Researcher: The target is a bacterial DUF2442 domain-containing protein: MHFVKDVKYEHAYQLAITFEDNQTKLIDLNGHLEKGIFKLLKKISYFKTVRLDKDLDTIVWDNGADISPDFLYEIGNDLADKG

The starting nanobody is: QVQLVESGGALVQPGGSLRLSCAASGFTFGIIKMRWYRQAPGKEREWVAAIRGDDGSTTYEDSVKGRFTISRDDARNTVYLQMNSLKPEDTAVYYCAALYRPPGYDFIGSNLRLHWGQGTQVTVSS

Modeller: All structures and binding effects here come from computation, not measurement.

Researcher: Numbering sequentially along each chain, the first mutant changes the binder's phenylalanine 107 to leucine and leucine 114 to isoleucine. Should I worry about binding?

Modeller: No, predicted binding is about the same. Both sit in the CDR3 loop. Residue 107 grazes target Phe71 either way, with leucine also brushing Ser68. Ile114 still rests against target Asp55 and adds Leu56, to no evident benefit. The start remains the working design.

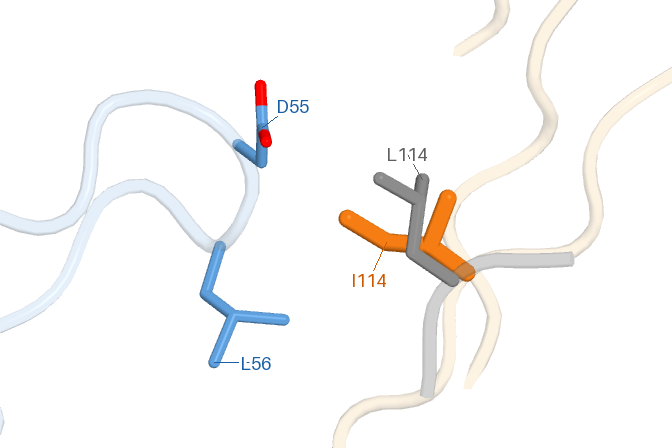
Leucine 114 to isoleucine, with the old side chain gray, the new one orange, and target Asp55 and Leu56 blue. Only one of the repeated predictions is pictured each time, with dashes for its possible hydrogen bonds; the description keeps to bonds found in a majority of the models.

Researcher: Suppose we change glycine 53 to serine and leucine 114 to valine. What happens?

Modeller: Probably very little, so neither is kept. Residue 53, in CDR2, has no lasting contact with the target in either form, and the smaller Val114 lies against target Asp55 as leucine does.

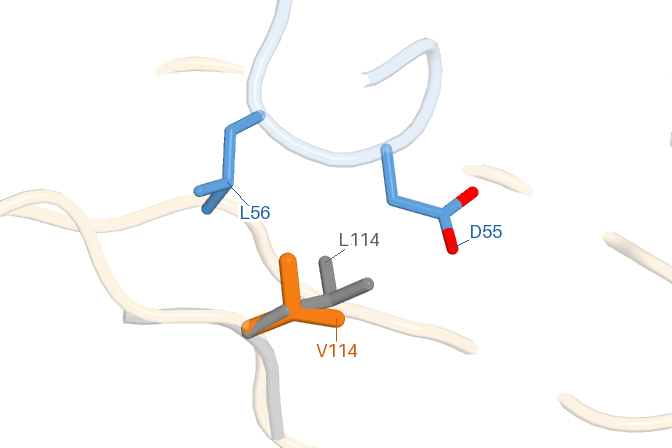
Leucine 114 to valine, with target Asp55 and Leu56.

Researcher: Does phenylalanine 107 to lysine make a better binder than the working design?

Modeller: No, they are predicted to be on par, and phenylalanine stays. Lysine skims target Ser68 as well as Phe71, while binder Leu112 picks up target Leu56. That a charged chain can replace an aromatic ring suggests the ring contributes little here.

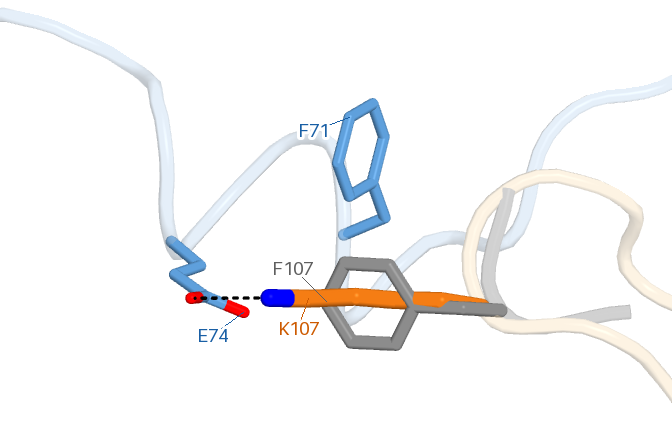
Phenylalanine 107 to lysine, with target Phe71 and Glu74.

Researcher: If arginine 35 to leucine and serine 110 to leucine were the only differences, would binding stay the same?

Modeller: No, it is predicted to fall sharply, so both are dropped. Arg35, in CDR1, forms a salt bridge with target Asp57 and lies against Asp55, hydrogen bonding to its backbone. Ser110, in CDR3, hydrogen bonds to target Asp66. Leucine's side chain offers these acids neither charge nor hydrogen bonds, a likely cause, but the mutant cannot be placed reliably on the target and the blame cannot be divided.

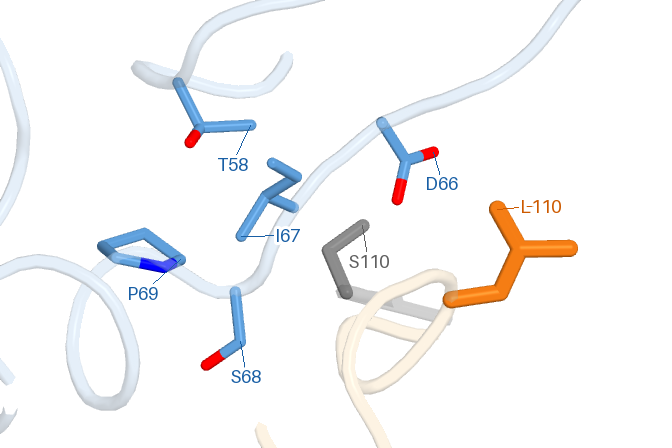
Serine 110 to leucine, with target Thr58, Asp66, Ile67, Ser68 and Pro69.

Researcher: Could leucine 99 to tyrosine harm binding?

Modeller: Yes, binding is predicted to worsen, so leucine stays. This CDR3 residue nestles against the target's hydrophobic Phe3 and Leu56. Tyrosine may be too bulky or too polar for that spot, though how the mutant would sit is uncertain.

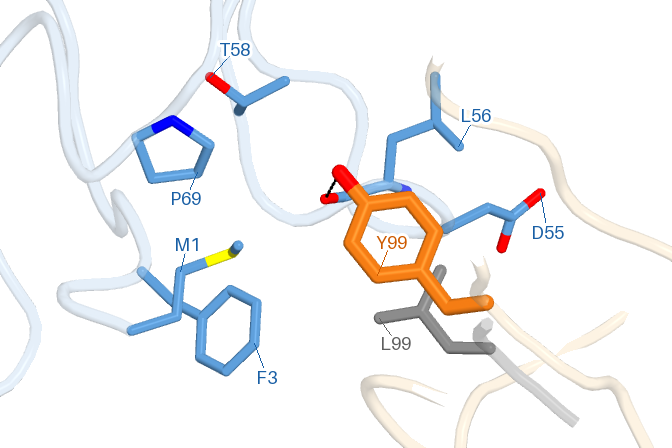
Leucine 99 to tyrosine, with target residues including Phe3 and Leu56.

Researcher: What would happen with lysine 33 to valine and arginine 101 to tryptophan?

Modeller: Binding would probably weaken, and neither is kept. Lys33, in CDR1, leans on target Phe3 and forms salt bridges with Glu20 and Asp57, whereas Arg101, in CDR3, only brushes target Met1. Losing the lysine's charge is a plausible cause, but the changes come together and yield no dependable structure.

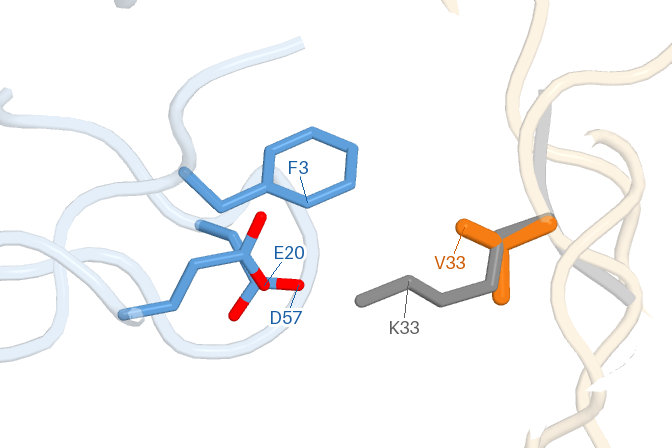
Lysine 33 to valine, with target Phe3, Glu20 and Asp57.

Researcher: Is the glycine 109 to leucine mutant a better binder?

Modeller: No, the predictions put it level, so glycine remains. This CDR3 glycine lightly touches target Phe38, Asp66, Ile67 and Ser68. Leucine settles against the Phe38 ring, a reasonable hydrophobic pairing that brings no apparent advantage.

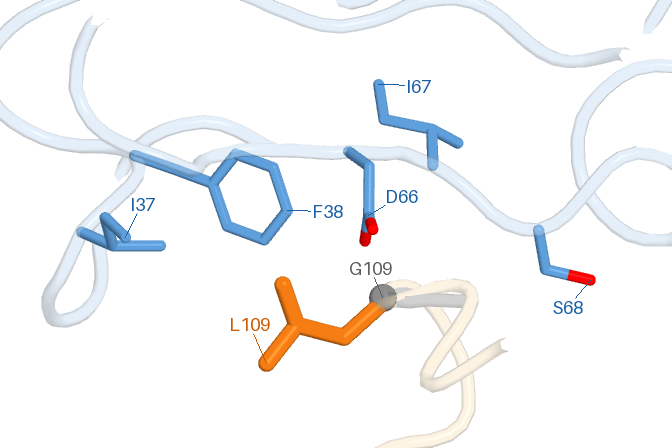
Glycine 109 to leucine, with target Ile37, Phe38, Asp66, Ile67 and Ser68.

Researcher: With only phenylalanine 107 to tyrosine and leucine 114 to isoleucine, would binding remain the same?

Modeller: Yes, it is expected to stay about the same, and the working design stands. Tyr107 hardly meets target Phe71, just like phenylalanine, and its hydroxyl finds no partner on the target. Ile114 again adds target Leu56 to its Asp55 contact.

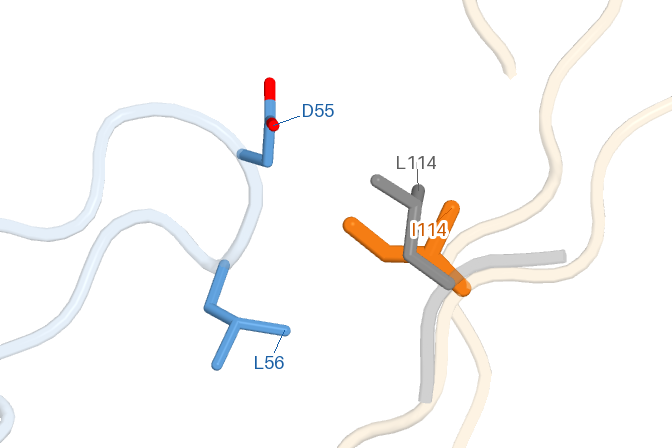
Leucine 114 to isoleucine, with target Asp55 and Leu56.

Researcher: Should I be concerned about serine 110 to tyrosine?

Modeller: Yes, predicted binding is worse, so serine stays. Ser110 hydrogen bonds with target Asp66 through both backbone and side chain. The mutant's placement is unclear, but tyrosine probably holds its hydroxyl too far out to substitute. A need for a small polar residue would also fit the mutant carrying leucine here.

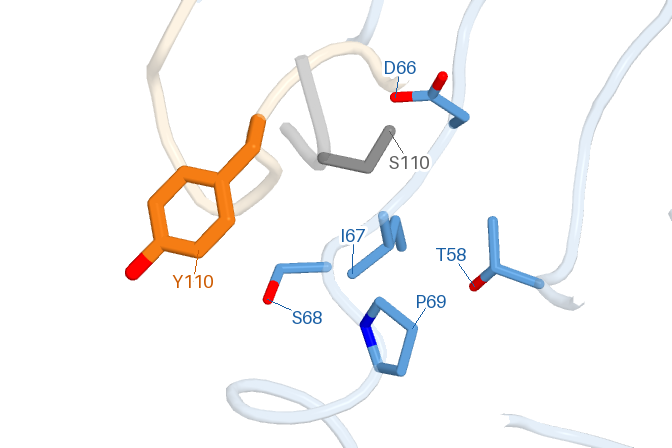
Serine 110 to tyrosine, with target Thr58, Asp66, Ile67, Ser68 and Pro69.

Researcher: Suppose lysine 33 to arginine and arginine 101 to tyrosine are introduced. How does binding respond?

Modeller: It would probably weaken, so both are set aside. Arginine keeps the positive charge that Lys33 offers target Glu20 and Asp57, so shape may matter too. However, both mutants at 33 also remove binder Arg101, which could count for more than its faint contact with target Met1 suggests. No trustworthy structure emerges to settle it.

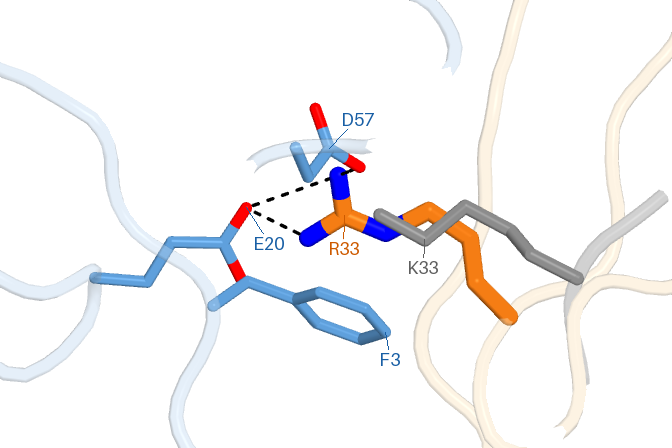
Lysine 33 to arginine, with target Phe3, Glu20 and Asp57.

Researcher: Does glycine 109 to isoleucine improve on the working design?

Modeller: No, their computed binding is comparable, and glycine stays. Isoleucine trades glycine's glancing contacts for a firmer one with target Phe38, and binder Leu112 gains target Leu56. As with leucine, there seems to be room for a side chain but little reward.

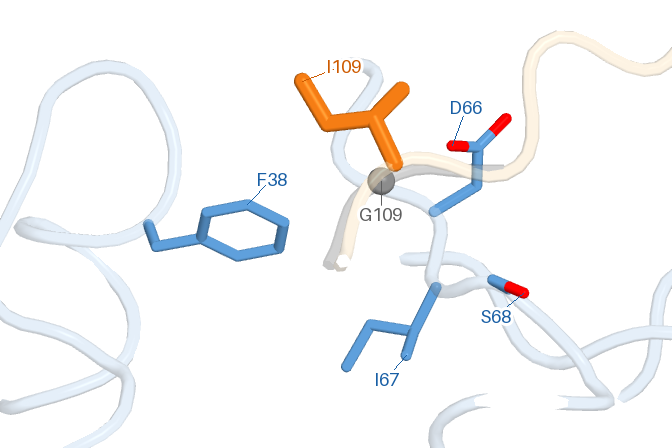
Glycine 109 to isoleucine, with target Phe38, Asp66, Ile67 and Ser68.

Researcher: If phenylalanine 107 to proline and asparagine 111 to arginine were the only differences, would binding be unchanged?

Modeller: No, it is predicted to increase, and both enter the working design. The contacts do not explain why: residue 107 still only grazes target Phe71, and residue 111 target Asp66. Proline might stiffen CDR3, or arginine might complement the acidic surface from a distance, but neither change is tested alone.

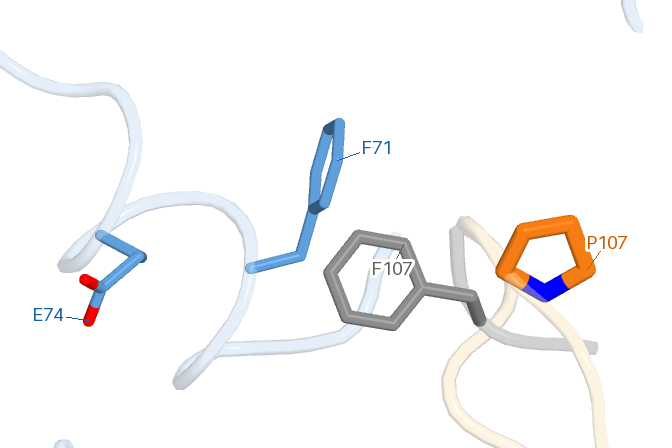
Phenylalanine 107 to proline, with target Phe71 and Glu74.

Researcher: Should I worry about isoleucine 108 to tyrosine with leucine 114 to lysine?

Modeller: Yes, binding is predicted to worsen, and neither carries forward. Ile108, in CDR3, tucks against target His32, Phe38, Ile67 and Phe71, and its backbone hydrogen bonds to that of target Ser68. Tyrosine retains only Phe38. Lys114 stays against target Asp55 and adds a salt bridge to it, so I infer that the losses at 108 outweigh that gain, though the two are not separated.

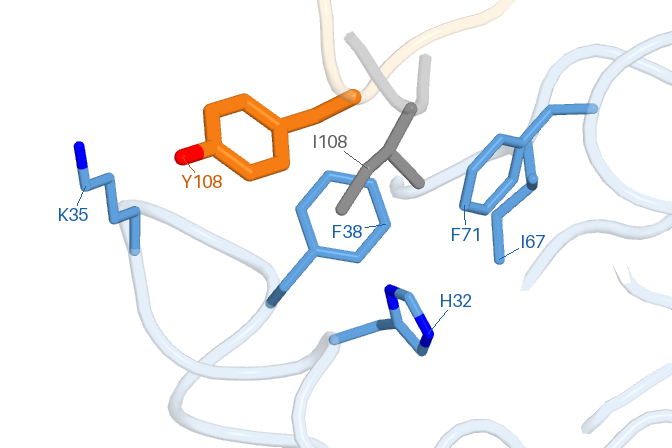
Isoleucine 108 to tyrosine, with target His32, Lys35, Phe38, Ile67 and Phe71.

Researcher: What would aspartate 54 to tryptophan and leucine 114 to valine do?

Modeller: Binding would likely improve, and both join the working design. In CDR2, Asp54 scarcely reaches target Met1, while tryptophan lies against it. Val114 keeps the contact with target Asp55. Meanwhile, binder Arg52 loses its hydrogen bond to the target's Met1 backbone and its contact with Phe3, and binder Leu112 leaves Met1. A large ring may suit methionine better than a carboxylate does, but it is a trade of contacts, and the credit belongs to the pair.

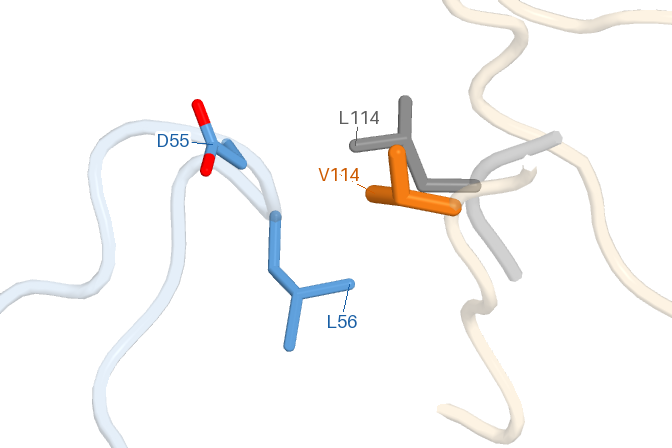
Leucine 114 to valine, with target Asp55 and Leu56.

Researcher: Is the mutant with leucine 99 to tyrosine and leucine 112 to serine a better binder?

Modeller: No, it is predicted to be far poorer, so both leucines stay. Leu99 rests on target Phe3 and Leu56, and Leu112, also in CDR3, now meets target Pro69. Tyrosine at 99 is already unfavorable alone, and a small polar serine may remove further hydrophobic contact, although the mutant has no reliable bound arrangement to inspect.

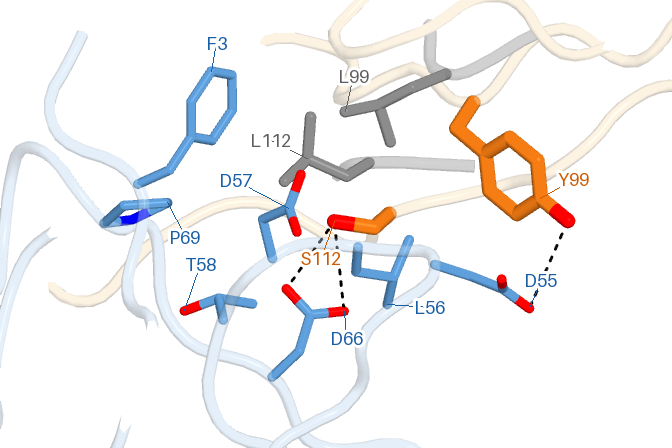
Leucine 99 to tyrosine and leucine 112 to serine, with target residues including Phe3, Leu56 and Pro69.

Researcher: If isoleucine 32 to leucine were the only difference, would binding remain the same?

Modeller: No, it is expected to increase, so the working design takes Leu32. In CDR1, isoleucine contacts target Met1 and Phe3, whereas leucine keeps only Phe3, so the contacts alone do not account for the gain. Moving the branch farther from the backbone may allow an easier fit against the ring.

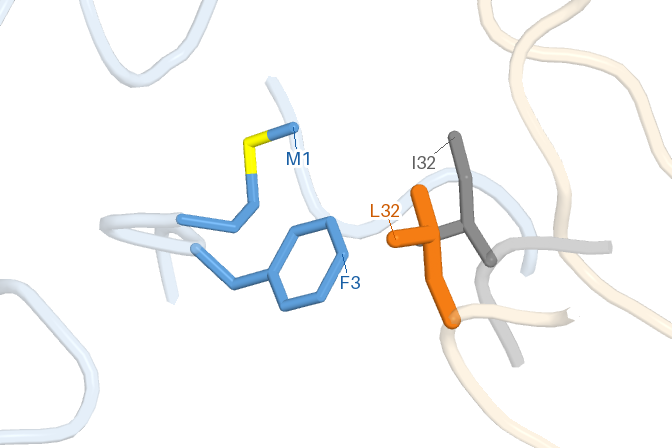
Isoleucine 32 to leucine, with target Met1 and Phe3.

Researcher: Might tryptophan 54 to aspartate with isoleucine 108 to leucine wreck binding?

Modeller: No, modelled binding hardly moves, and the working design is unchanged. Trp54 by now covers target Met1 and Phe3, while aspartate only brushes Met1. In return, binder Arg52 regains its Met1 backbone bond and Phe3 contact, and binder Leu112 returns to Met1. Leu108 loses target His32 but keeps Phe38, Ile67, Phe71 and the Ser68 backbone bond. These exchanges may offset each other, so tryptophan does not appear essential.

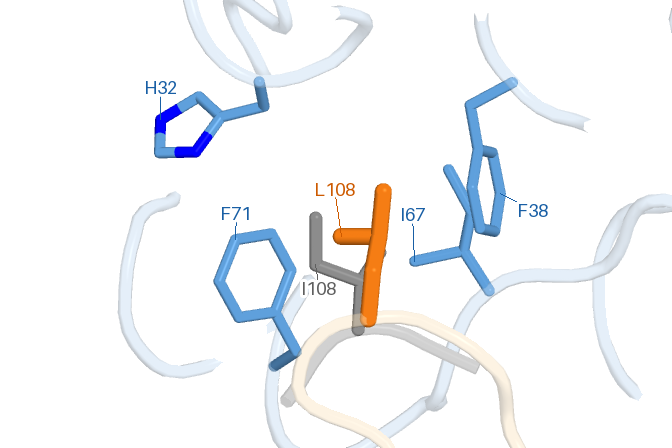
Isoleucine 108 to leucine, with target His32, Phe38, Ile67 and Phe71.

Researcher: Which design ranks best overall?

Modeller: The one combining isoleucine 32 to leucine, aspartate 54 to tryptophan, phenylalanine 107 to proline, asparagine 111 to arginine and leucine 114 to valine. It is predicted to bind far better than the start, with moderate confidence in its interface.

Its sequence is: QVQLVESGGALVQPGGSLRLSCAASGFTFGILKMRWYRQAPGKEREWVAAIRGWDGSTTYEDSVKGRFTISRDDARNTVYLQMNSLKPEDTAVYYCAALYRPPGYDPIGSRLRVHWGQGTQVTVSS

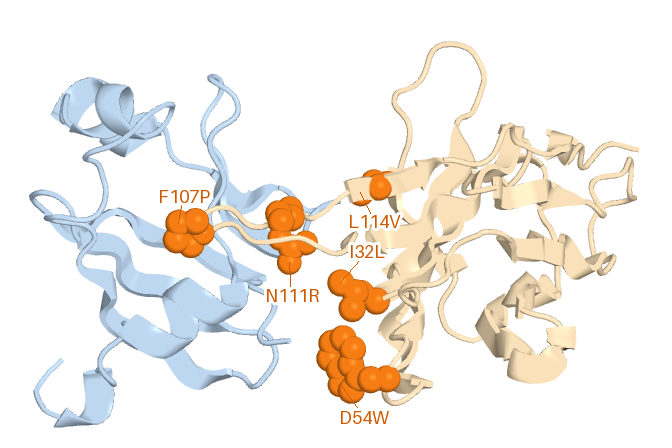
The whole final complex, with the target pale blue, the binder pale orange and side chains that differ from the start as orange spheres.

Researcher: What does this target want from a binder?

Modeller: The predictions favor positive charges and hydrogen bond donors facing its acids. Binder Lys33, Arg35 and Arg52 between them pair with target Glu20 and Asp57, framework Tyr37 bonds to target Asp55, and the binder's small Ser110 bonds to target Asp66.

For the hydrophobic patches, they favor branched aliphatic side chains: binder leucines at 32, 99 and 112 around target Phe3, Leu56 and Pro69, and isoleucine, or perhaps leucine, at 108 against target Phe38, Ile67 and Phe71. The binder's Pro107 with Arg111, and Trp54 with Val114, are favored as pairs.

They argue against tyrosine at binder positions 99 and 110 and, on the evidence of combined changes, against tyrosine at 108, serine at 112, or replacing Lys33, Arg35 or Arg101. Extra hydrophobic bulk at 109 is tolerated but brings no predicted gain.